Target, an aldehyde-activating protein from Gammaproteobacteria: MNYSSTCSCGKVAIKISLPKNIEEYEPRACDCDFCMARSLSYLSDSNGQLKVYHSSELEPFKQGSEQASFWQCSSCHDLVVVTCEIDNHTKGAINARMFEKQYNLKPAVSVSPKTLAPEEKLNRWNTVWLKVEFCD

Starting binder, a 120-residue nanobody (VHH): EVQLVESGGGLVQAGGSLRLSCAASGFTGRVIAMTWYRQAPGKEREWVAAILGNGRTNYADSVKGRFTISRDNSKNTVYLQMNSLKPEDTAVYYCNVGEFSDSGTFLEYWGQGTQVTVSS

Structure prediction before any mutation:
Amino acid sequence: MNYSSTCSCGKVAIKISLPKNIEEYEPRACDCDFCMARSLSYLSDSNGQLKVYHSSELEPFKQGSEQASFWQCSSCHDLVVVTCEIDNHTKGAINARMFEKQYNLKPAVSVSPKTLAPEEKLNRWNTVWLKVEFCD
Amino acid sequence: EVQLVESGGGLVQAGGSLRLSCAASGFTGRVIAMTWYRQAPGKEREWVAAILGNGRTNYADSVKGRFTISRDNSKNTVYLQMNSLKPEDTAVYYCNVGEFSDSGTFLEYWGQGTQVTVSS
Repeated sequence: MNYSSTCSCGKVAIKISLPKNIEEYEPRACDCDFCMARSLSYLSDSNGQLKVYHSSELEPFKQGSEQASFWQCSSCHDLVVVTCEIDNHTKGAINARMFEKQYNLKPAVSVSPKTLAPEEKLNRWNTVWLKVEFCD
Repeated sequence: EVQLVESGGGLVQAGGSLRLSCAASGFTGRVIAMTWYRQAPGKEREWVAAILGNGRTNYADSVKGRFTISRDNSKNTVYLQMNSLKPEDTAVYYCNVGEFSDSGTFLEYWGQGTQVTVSS
């Protein structure tokens, strides 16, 4: 199933391919201070694919353990996607807010990835995150 | 040829209203957003409001509740209704259109701008 969205100002667009209906997913809310303060939750599926268009308008930054990159729009500052590099592939999760006004998403469930060792985090992300392609 | 024609700028007293228009034509791809930006002297251009291809509207915090963006689909024209204007709204306002071309390339077009001056 294919879905599309943009950031608030429209400069960054995304297309996501998911094996299930987007409303069947439970967004995952990280319980770290950064994610809680911004009410962030994420969608992913290891059998899905995410394409990010006009990605030169995204600004990356690190948070917490600095294993993942957070990408925000340089104009409206929406957080779009979080990514990491695993075995020369980009894997990631989309900010559920990208779709919350278009779909009736399930309530987010709390997760605590901060309790995992760095290697355990990478293994988890590899098994649950999307394949990500940045398109310009 | 893509063309963006802005109008509606001018001088207005604080607390007043203006309505900006941007007529857009010549697109060959899918329009994904029509957007207003503004730039005050000596400052960087900043995003103000957007209306997306699906009709959803979004606003910068500094204008939320005072400005309304809308679109006339029959004319491919976007409007910015600016109410309760403040001196800090003084700027050149630019229309911007983003589209995906038939090849999947994202293309962005800018108008020449229209001056808005809010006197105290």

The site centred on the target's Ser8–Lys11 loop, with Ala13 on a strand beside it, His54 and Cys76 on other loops, and Lys101 in a helix. The binder's framework residues Trp47 and Tyr37 lay against the first loop, joined by Ala50 and Asn58 of CDR2. From CDR3, Phe100 touched target Ala13 and Phe106 touched target His54.

All structures and outcomes here were computed, and no affinity was measured. Residues are numbered sequentially along each chain, without an antibody scheme. Every mutation was made in the binder, and each variant was compared with the baseline, the best design up to that point.

## Variant 1

Glu108→Leu replaced a CDR3 residue that formed a salt bridge with target Lys11. The modelled interaction got stronger, and this variant became the baseline. Leu108 packed against target Lys11 and His54, while binder Ile32 gained contact with target Thr6. Lysine has a long hydrocarbon stem, so nonpolar packing may have made up for the lost charge pair.

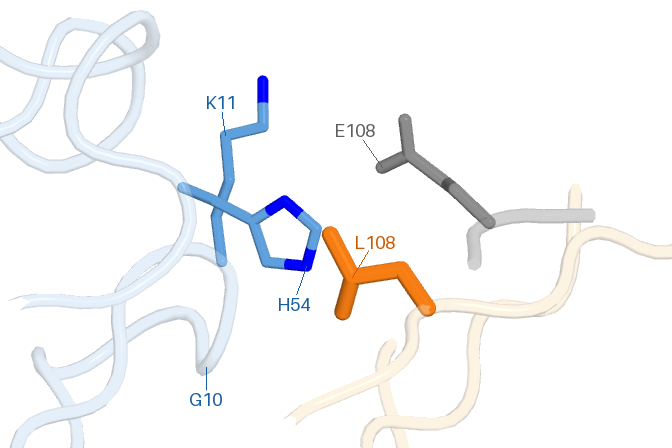
Glu108→Leu beside target Lys11 and His54, with the old side chain gray, the new one orange and target residues blue. Dashes in these pictures mark polar contacts in a single prediction; the discussion ignores those that don't recur across predictions.

## Variant 2

Asn58→Lys/Leu108→Phe changed two contacts. Asn58 had packed on target Ser8 and hydrogen-bonded to its backbone, and Leu108 had rested on target Lys11 and His54. The pair was predicted to impair binding severely, leaving no reliable docking arrangement. Losing the amide's hydrogen bond or crowding position 108 could each have been responsible.

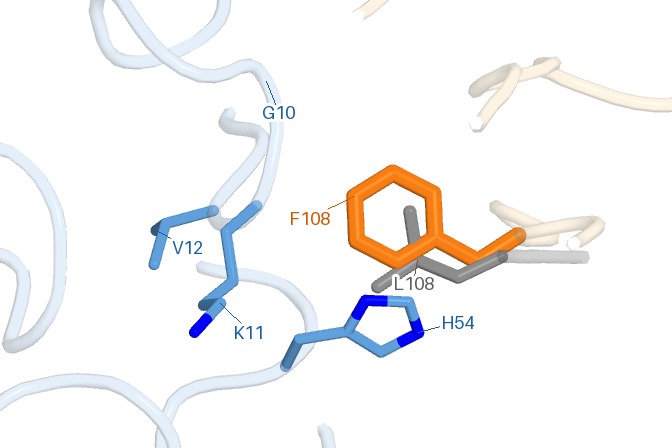
Leu108→Phe near target Gly10, Lys11, Val12 and His54.

## Variant 3

In Thr35→Gln/Phe106→Leu, the CDR1 threonine had hydrogen-bonded to the backbone of target Cys9. Phe106 had covered target Ala13, Tyr53 and His54, with a backbone hydrogen bond to His54. The modelled interaction became much weaker, and the binder could not be placed with confidence. Glutamine may have been too long and leucine too small, though their effects were not separated.

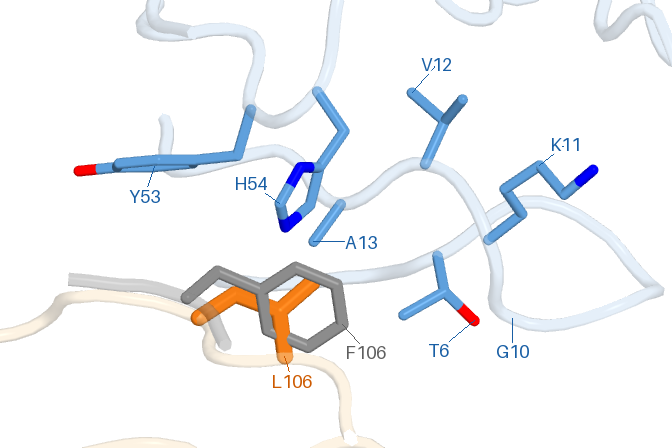
Phe106→Leu overlaid on the earlier pose, with target Ala13, Tyr53 and His54.

## Variant 4

Phe106→Trp/Leu108→Ser altered both CDR3 residues that packed on target His54, the first also touching Ala13 and Tyr53 and the second Lys11. Predicted binding fell sharply, and no dependable complex emerged. The larger indole might not have fitted, or serine might have offered Lys11 too little, having neither leucine's surface nor glutamate's charge.

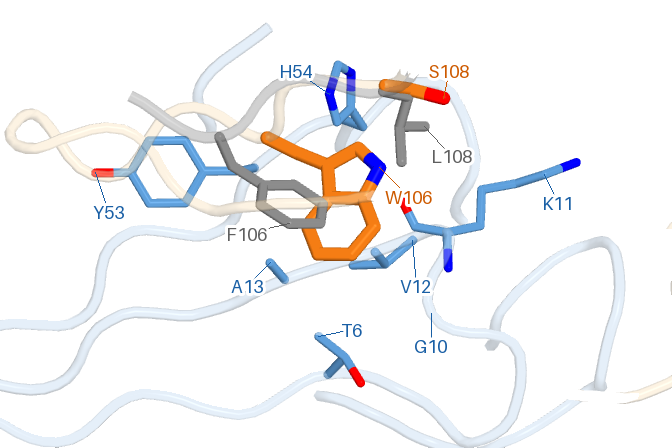
Phe106→Trp/Leu108→Ser overlaid on the earlier pose, with target Lys11, Ala13, Tyr53 and His54.

## Variant 5

Phe100→Leu removed a CDR3 ring that lay across target Ala13, Lys15 and Tyr53. This alone made the modelled interaction far weaker and its geometry uncertain. Leucine is also hydrophobic, which suggested that the patch called for phenylalanine's broad, flat shape.

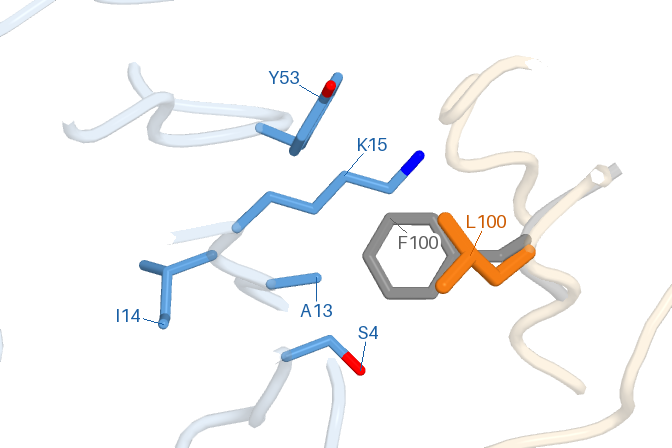
Phe100→Leu overlaid on the earlier pose, with target Ala13, Lys15 and Tyr53.

## Variant 6

Leu52→Val/Gly98→Asn/Leu108→Glu combined three mutations. Leu52 in CDR2 had grazed target Thr6 through Ser8, Gly98 in CDR3 had no steady contact, and Leu108 had packed on target Lys11 and His54. Together they were predicted to improve binding, and all three were carried forward.

Val52 lightly touched target Thr6 through Gly10, and Asn98 brushed target Gly10, Lys11 and His54. Glu108 restored the Lys11 salt bridge, while Ile32 lost its packing on target Thr6. Since leucine had earlier outdone glutamate at 108, the gain plausibly involved position 52 or 98, but neither mutation was isolated.

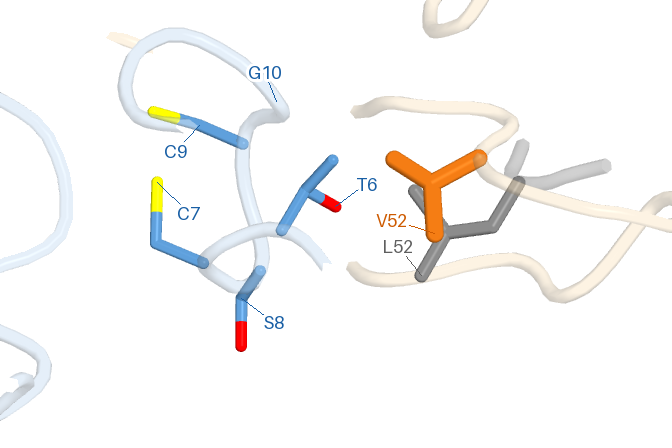
Leu52→Val along target Thr6 through Gly10.

## Variant 7

Phe106→Pro replaced the ring sitting on target Ala13, Tyr53 and His54. A large loss of predicted binding followed, with no trustworthy placement of the nanobody. Proline lacks both an aromatic face and a backbone NH, and its rigidity may also have distorted CDR3.

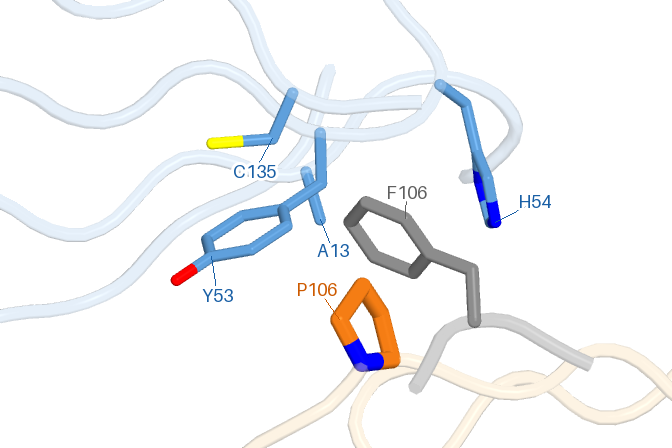
Phe106→Pro near target Ala13, Tyr53 and His54.

## Variant 8

Ile32→Leu rearranged a CDR1 side chain that only skimmed target Thr6. The modelled interaction got weaker. Leu32 made slight contact with target Thr6 and Ala13, and binder Asn98 gained a hydrogen bond to the backbone of target Gly10. These contacts did not explain the decline, so the baseline kept isoleucine for reasons that remained unclear.

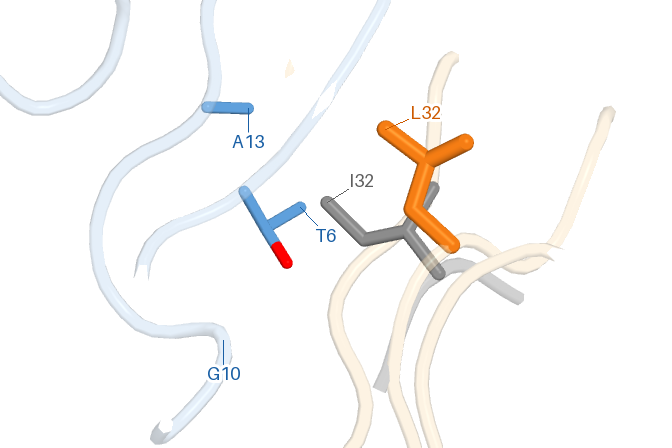
Ile32→Leu near target Thr6, Gly10 and Ala13.

## Variant 9

Asn98→Leu put a hydrocarbon where an amide had lightly touched target Gly10, Lys11 and His54. It was predicted to impair binding greatly, and the docking became unreliable. Glycine had been tolerated here earlier, so leucine's nonpolar bulk beside the target loop seemed a likelier cause than the missing amide alone.

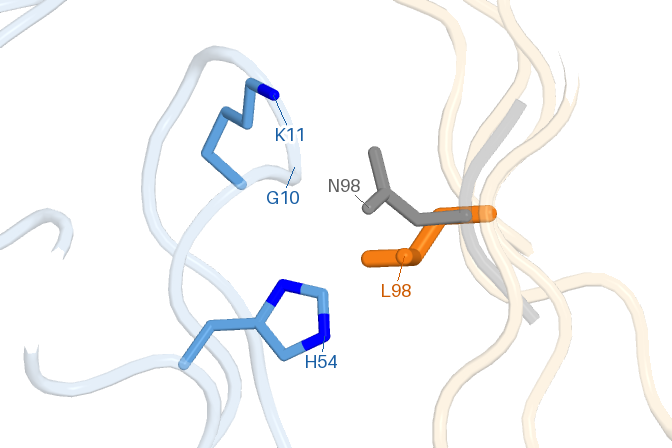
Asn98→Leu beside target Gly10, Lys11 and His54.

## Variant 10

Thr35→Leu changed the residue that hydrogen-bonded to the backbone of target Cys9. The modelled interaction weakened drastically, and no convincing binding mode remained. Leucine is larger and has no hydroxyl. With the earlier glutamine variant, this suggested a need for a short polar side chain.

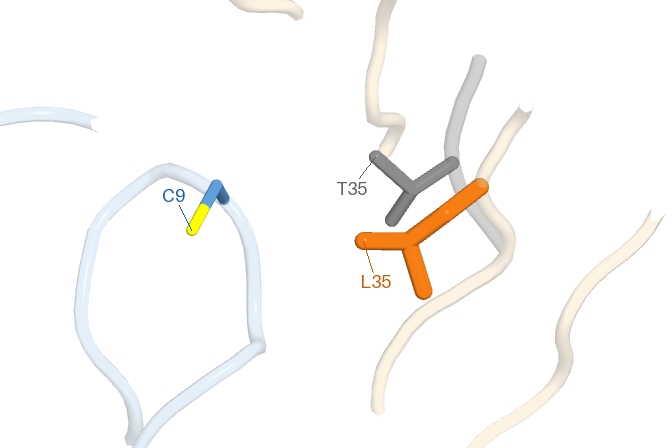
Thr35→Leu next to target Cys9.

## Variant 11

Asn58→Gly/Phe100→Tyr deleted the side chain that met target Ser8 and added a hydroxyl to the ring on target Ala13, Lys15 and Tyr53. Predicted binding was far poorer, with the binder's position unresolved. Loss of the Ser8 contact could have sufficed, so tyrosine at 100 could not be judged separately.

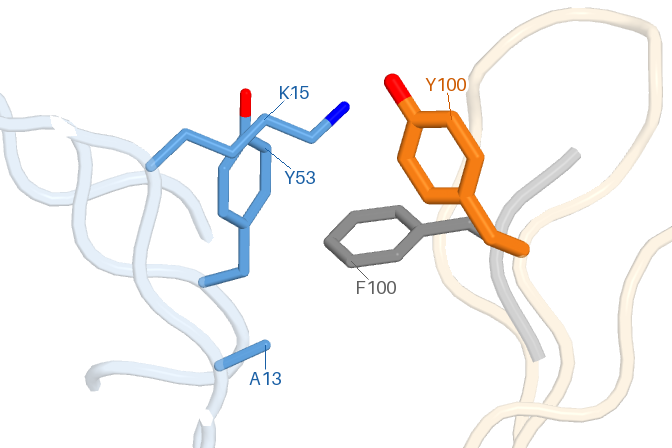
Phe100→Tyr overlaid on the earlier pose, with target Ala13, Lys15 and Tyr53.

## Variant 12

Gly104→Met added a side chain at a CDR3 position in marginal contact with target Tyr53. The modelled interaction got much weaker. Met104 only grazed target Lys51 and Tyr53. Elsewhere, binder Asn98 hydrogen-bonded to the target Gly10 backbone and Glu108 packed on target His54, but binder Arg30 came close to the like-charged target Lys15. That repulsion, or the loss of glycine's flexibility, may have outweighed the added contacts.

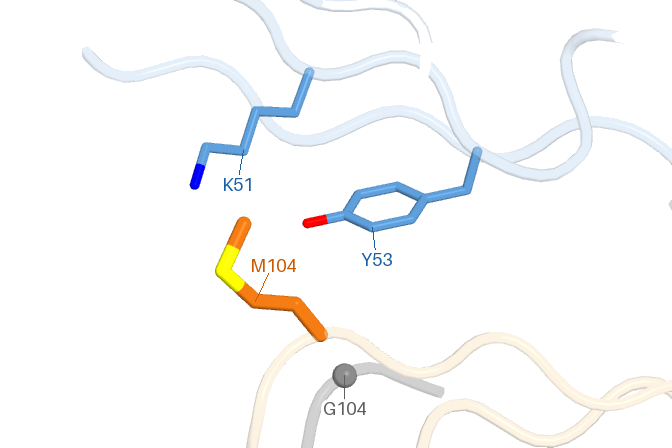
Gly104→Met near target Lys51 and Tyr53.

## Variant 13

Arg56→Thr shortened and neutralized a CDR2 residue that packed against target Lys101. The mutation was predicted to improve binding and joined the baseline. Thr56 still packed on Lys101, so the likely benefit was keeping the contact without placing two positive charges side by side.

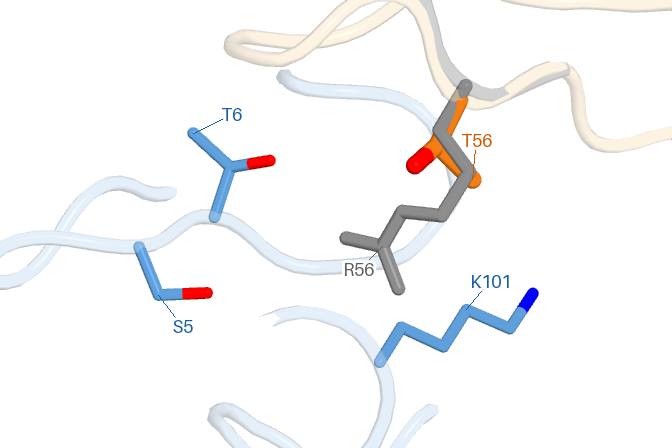
Arg56→Thr near target Ser5, Thr6 and Lys101.

## Variant 14

Phe106→Tyr/Leu107→Met changed CDR3 neighbours. Phe106 had packed on target Ala13, Tyr53 and His54, with a backbone hydrogen bond to His54, which Leu107 touched only faintly. The modelled interaction grew stronger, and both mutations were kept.

Tyr106 retained those contacts, added packing on target Val12 and hydrogen-bonded to the backbone of target Gly10. Met107 remained peripheral. The contacts pointed toward the new hydroxyl, which could reach a polar partner without sacrificing the ring, although the two mutations were not tested apart.

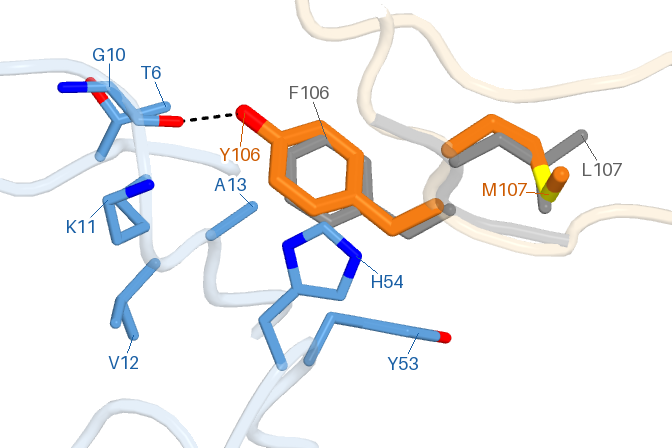
Phe106→Tyr/Leu107→Met with target Gly10, Val12, Ala13, Tyr53 and His54.

## Variant 15

Tyr106→Phe/Glu108→Val removed the hydroxyl bonded to target Gly10 and the carboxylate paired with target Lys11, which also lay near the like-charged target Glu57. This was predicted to impair binding substantially. Phe106 still packed on target Ala13, Tyr53 and His54, but lost the Val12 contact and both hydrogen bonds. Val108 scarcely reached His54. Unlike leucine earlier, valine offered no packing on Lys11 in place of the salt bridge, which may have compounded the losses at 106.

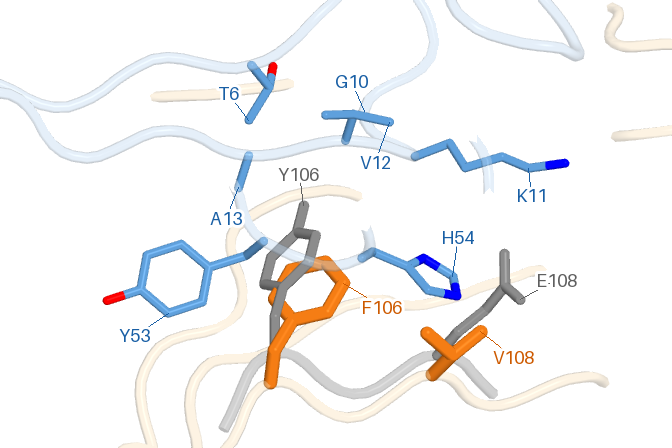
Tyr106→Phe/Glu108→Val with target Gly10, Lys11, Ala13, Tyr53 and His54.

## Variant 16

Ala33→Lys/Ala50→Leu/Val52→Leu enlarged three residues facing the target loop. Ala33 in CDR1 had packed on target Gly10, Ala50 had packed on Cys9, and Val52 had skirted Thr6 through Gly10. The modelled interaction was far weaker and lacked a credible geometry. Leu52 had been accommodated in earlier designs, so crowding at one or both alanine positions was the more likely cause.

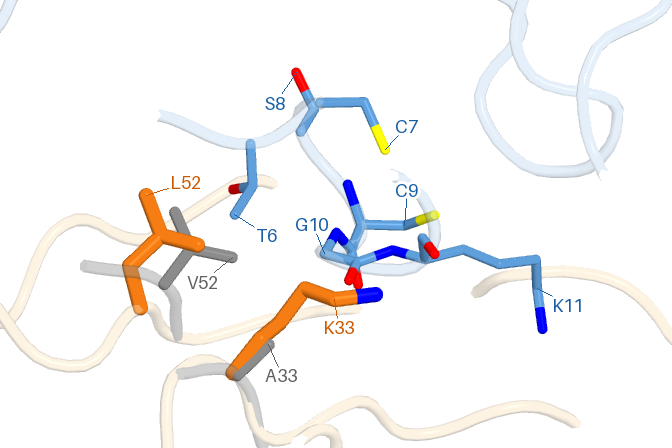
Val52→Leu/Ala33→Lys overlaid on the earlier pose, with target Thr6 through Lys11.

## Variant 17

Val52→Met/Asn98→Gln lengthened two residues with light contacts, the first along target Thr6 through Gly10 and the second at target Gly10, Lys11 and His54. Predicted binding dropped steeply, and the complex could not be modelled reliably. Glutamine preserved the amide, so limited room at either position was a plausible explanation.

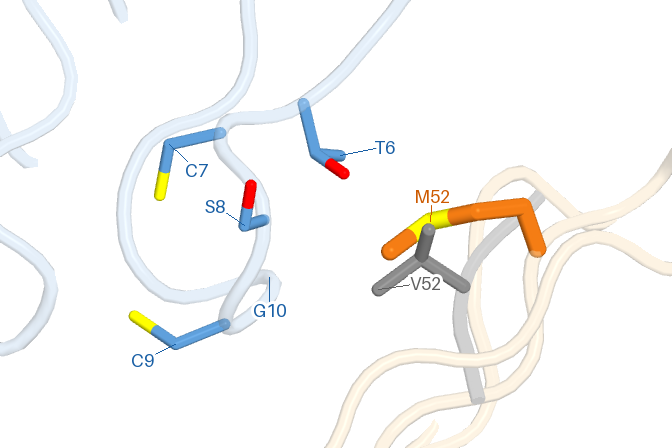
Val52→Met along target Thr6 through Gly10.

## Variant 18

Phe100→Gln exchanged the ring on target Ala13, Lys15 and Tyr53 for a flexible polar side chain. The modelled interaction again became much weaker, with no well-defined docking. As with leucine, the loss of a flat aromatic surface was the probable reason.

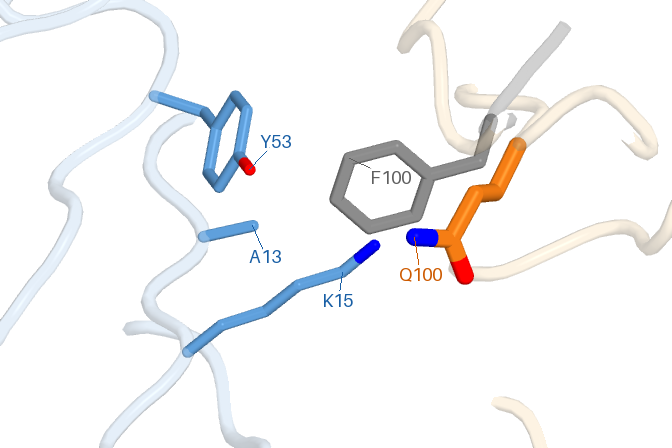
Phe100→Gln overlaid on the earlier pose, with target Ala13, Lys15 and Tyr53.

## Final design and the target's preferences

The best design overall was variant 14: EVQLVESGGGLVQAGGSLRLSCAASGFTGRVIAMTWYRQAPGKEREWVAAIVGNGTTNYADSVKGRFTISRDNSKNTVYLQMNSLKPEDTAVYYCNVNEFSDSGTYMEYWGQGTQVTVSS

It differed from the start by Leu52→Val/Arg56→Thr/Gly98→Asn/Phe106→Tyr/Leu107→Met. Its predicted binding was far stronger, and its interface was modelled with confidence.

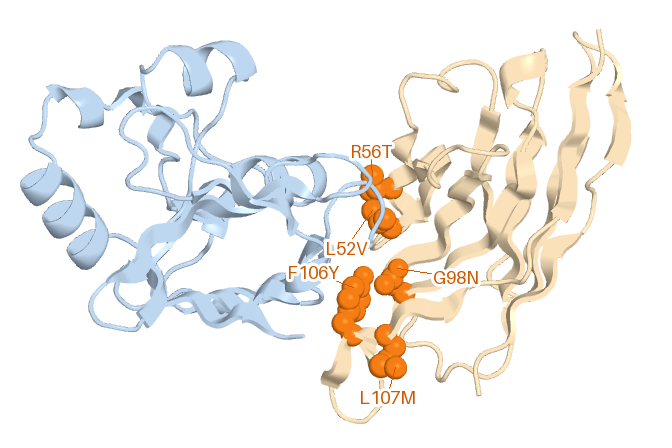
The final complex, with the target pale blue, the binder pale orange and side chains that differ from the start as orange spheres.

The predictions favored compact binder residues around the target's Ser8–Gly10 stretch. Thr35 and Asn58 supplied hydrogen bonds to its backbone, with Asn58 also bonding to target Lys101 in the final design. Ala33 and Ala50 packed closely, and Val52 and Asn98 lined the edge. Framework Trp47 covered target Ser8, Cys9, Ser75 and Cys76, and Tyr37 met Lys11, though neither was varied.

On the target surface around Ala13 and Tyr53, the predictions favored two aromatic binder residues: phenylalanine at 100 and tyrosine at 106, the latter also hydrogen-bonding to target Gly10 and His54. Target Lys11 was suited by a salt bridge from Glu108 or, in an earlier background, by packing from leucine. Beside target Lys101, neutral threonine at 56 was preferred to arginine.

The predictions argued against removing either ring, putting leucine at 32, 35 or 98, and replacing Gly104 with methionine. They also disfavored enlarging several residues against the target loop at once, although those combined variants left each position's share of the blame uncertain.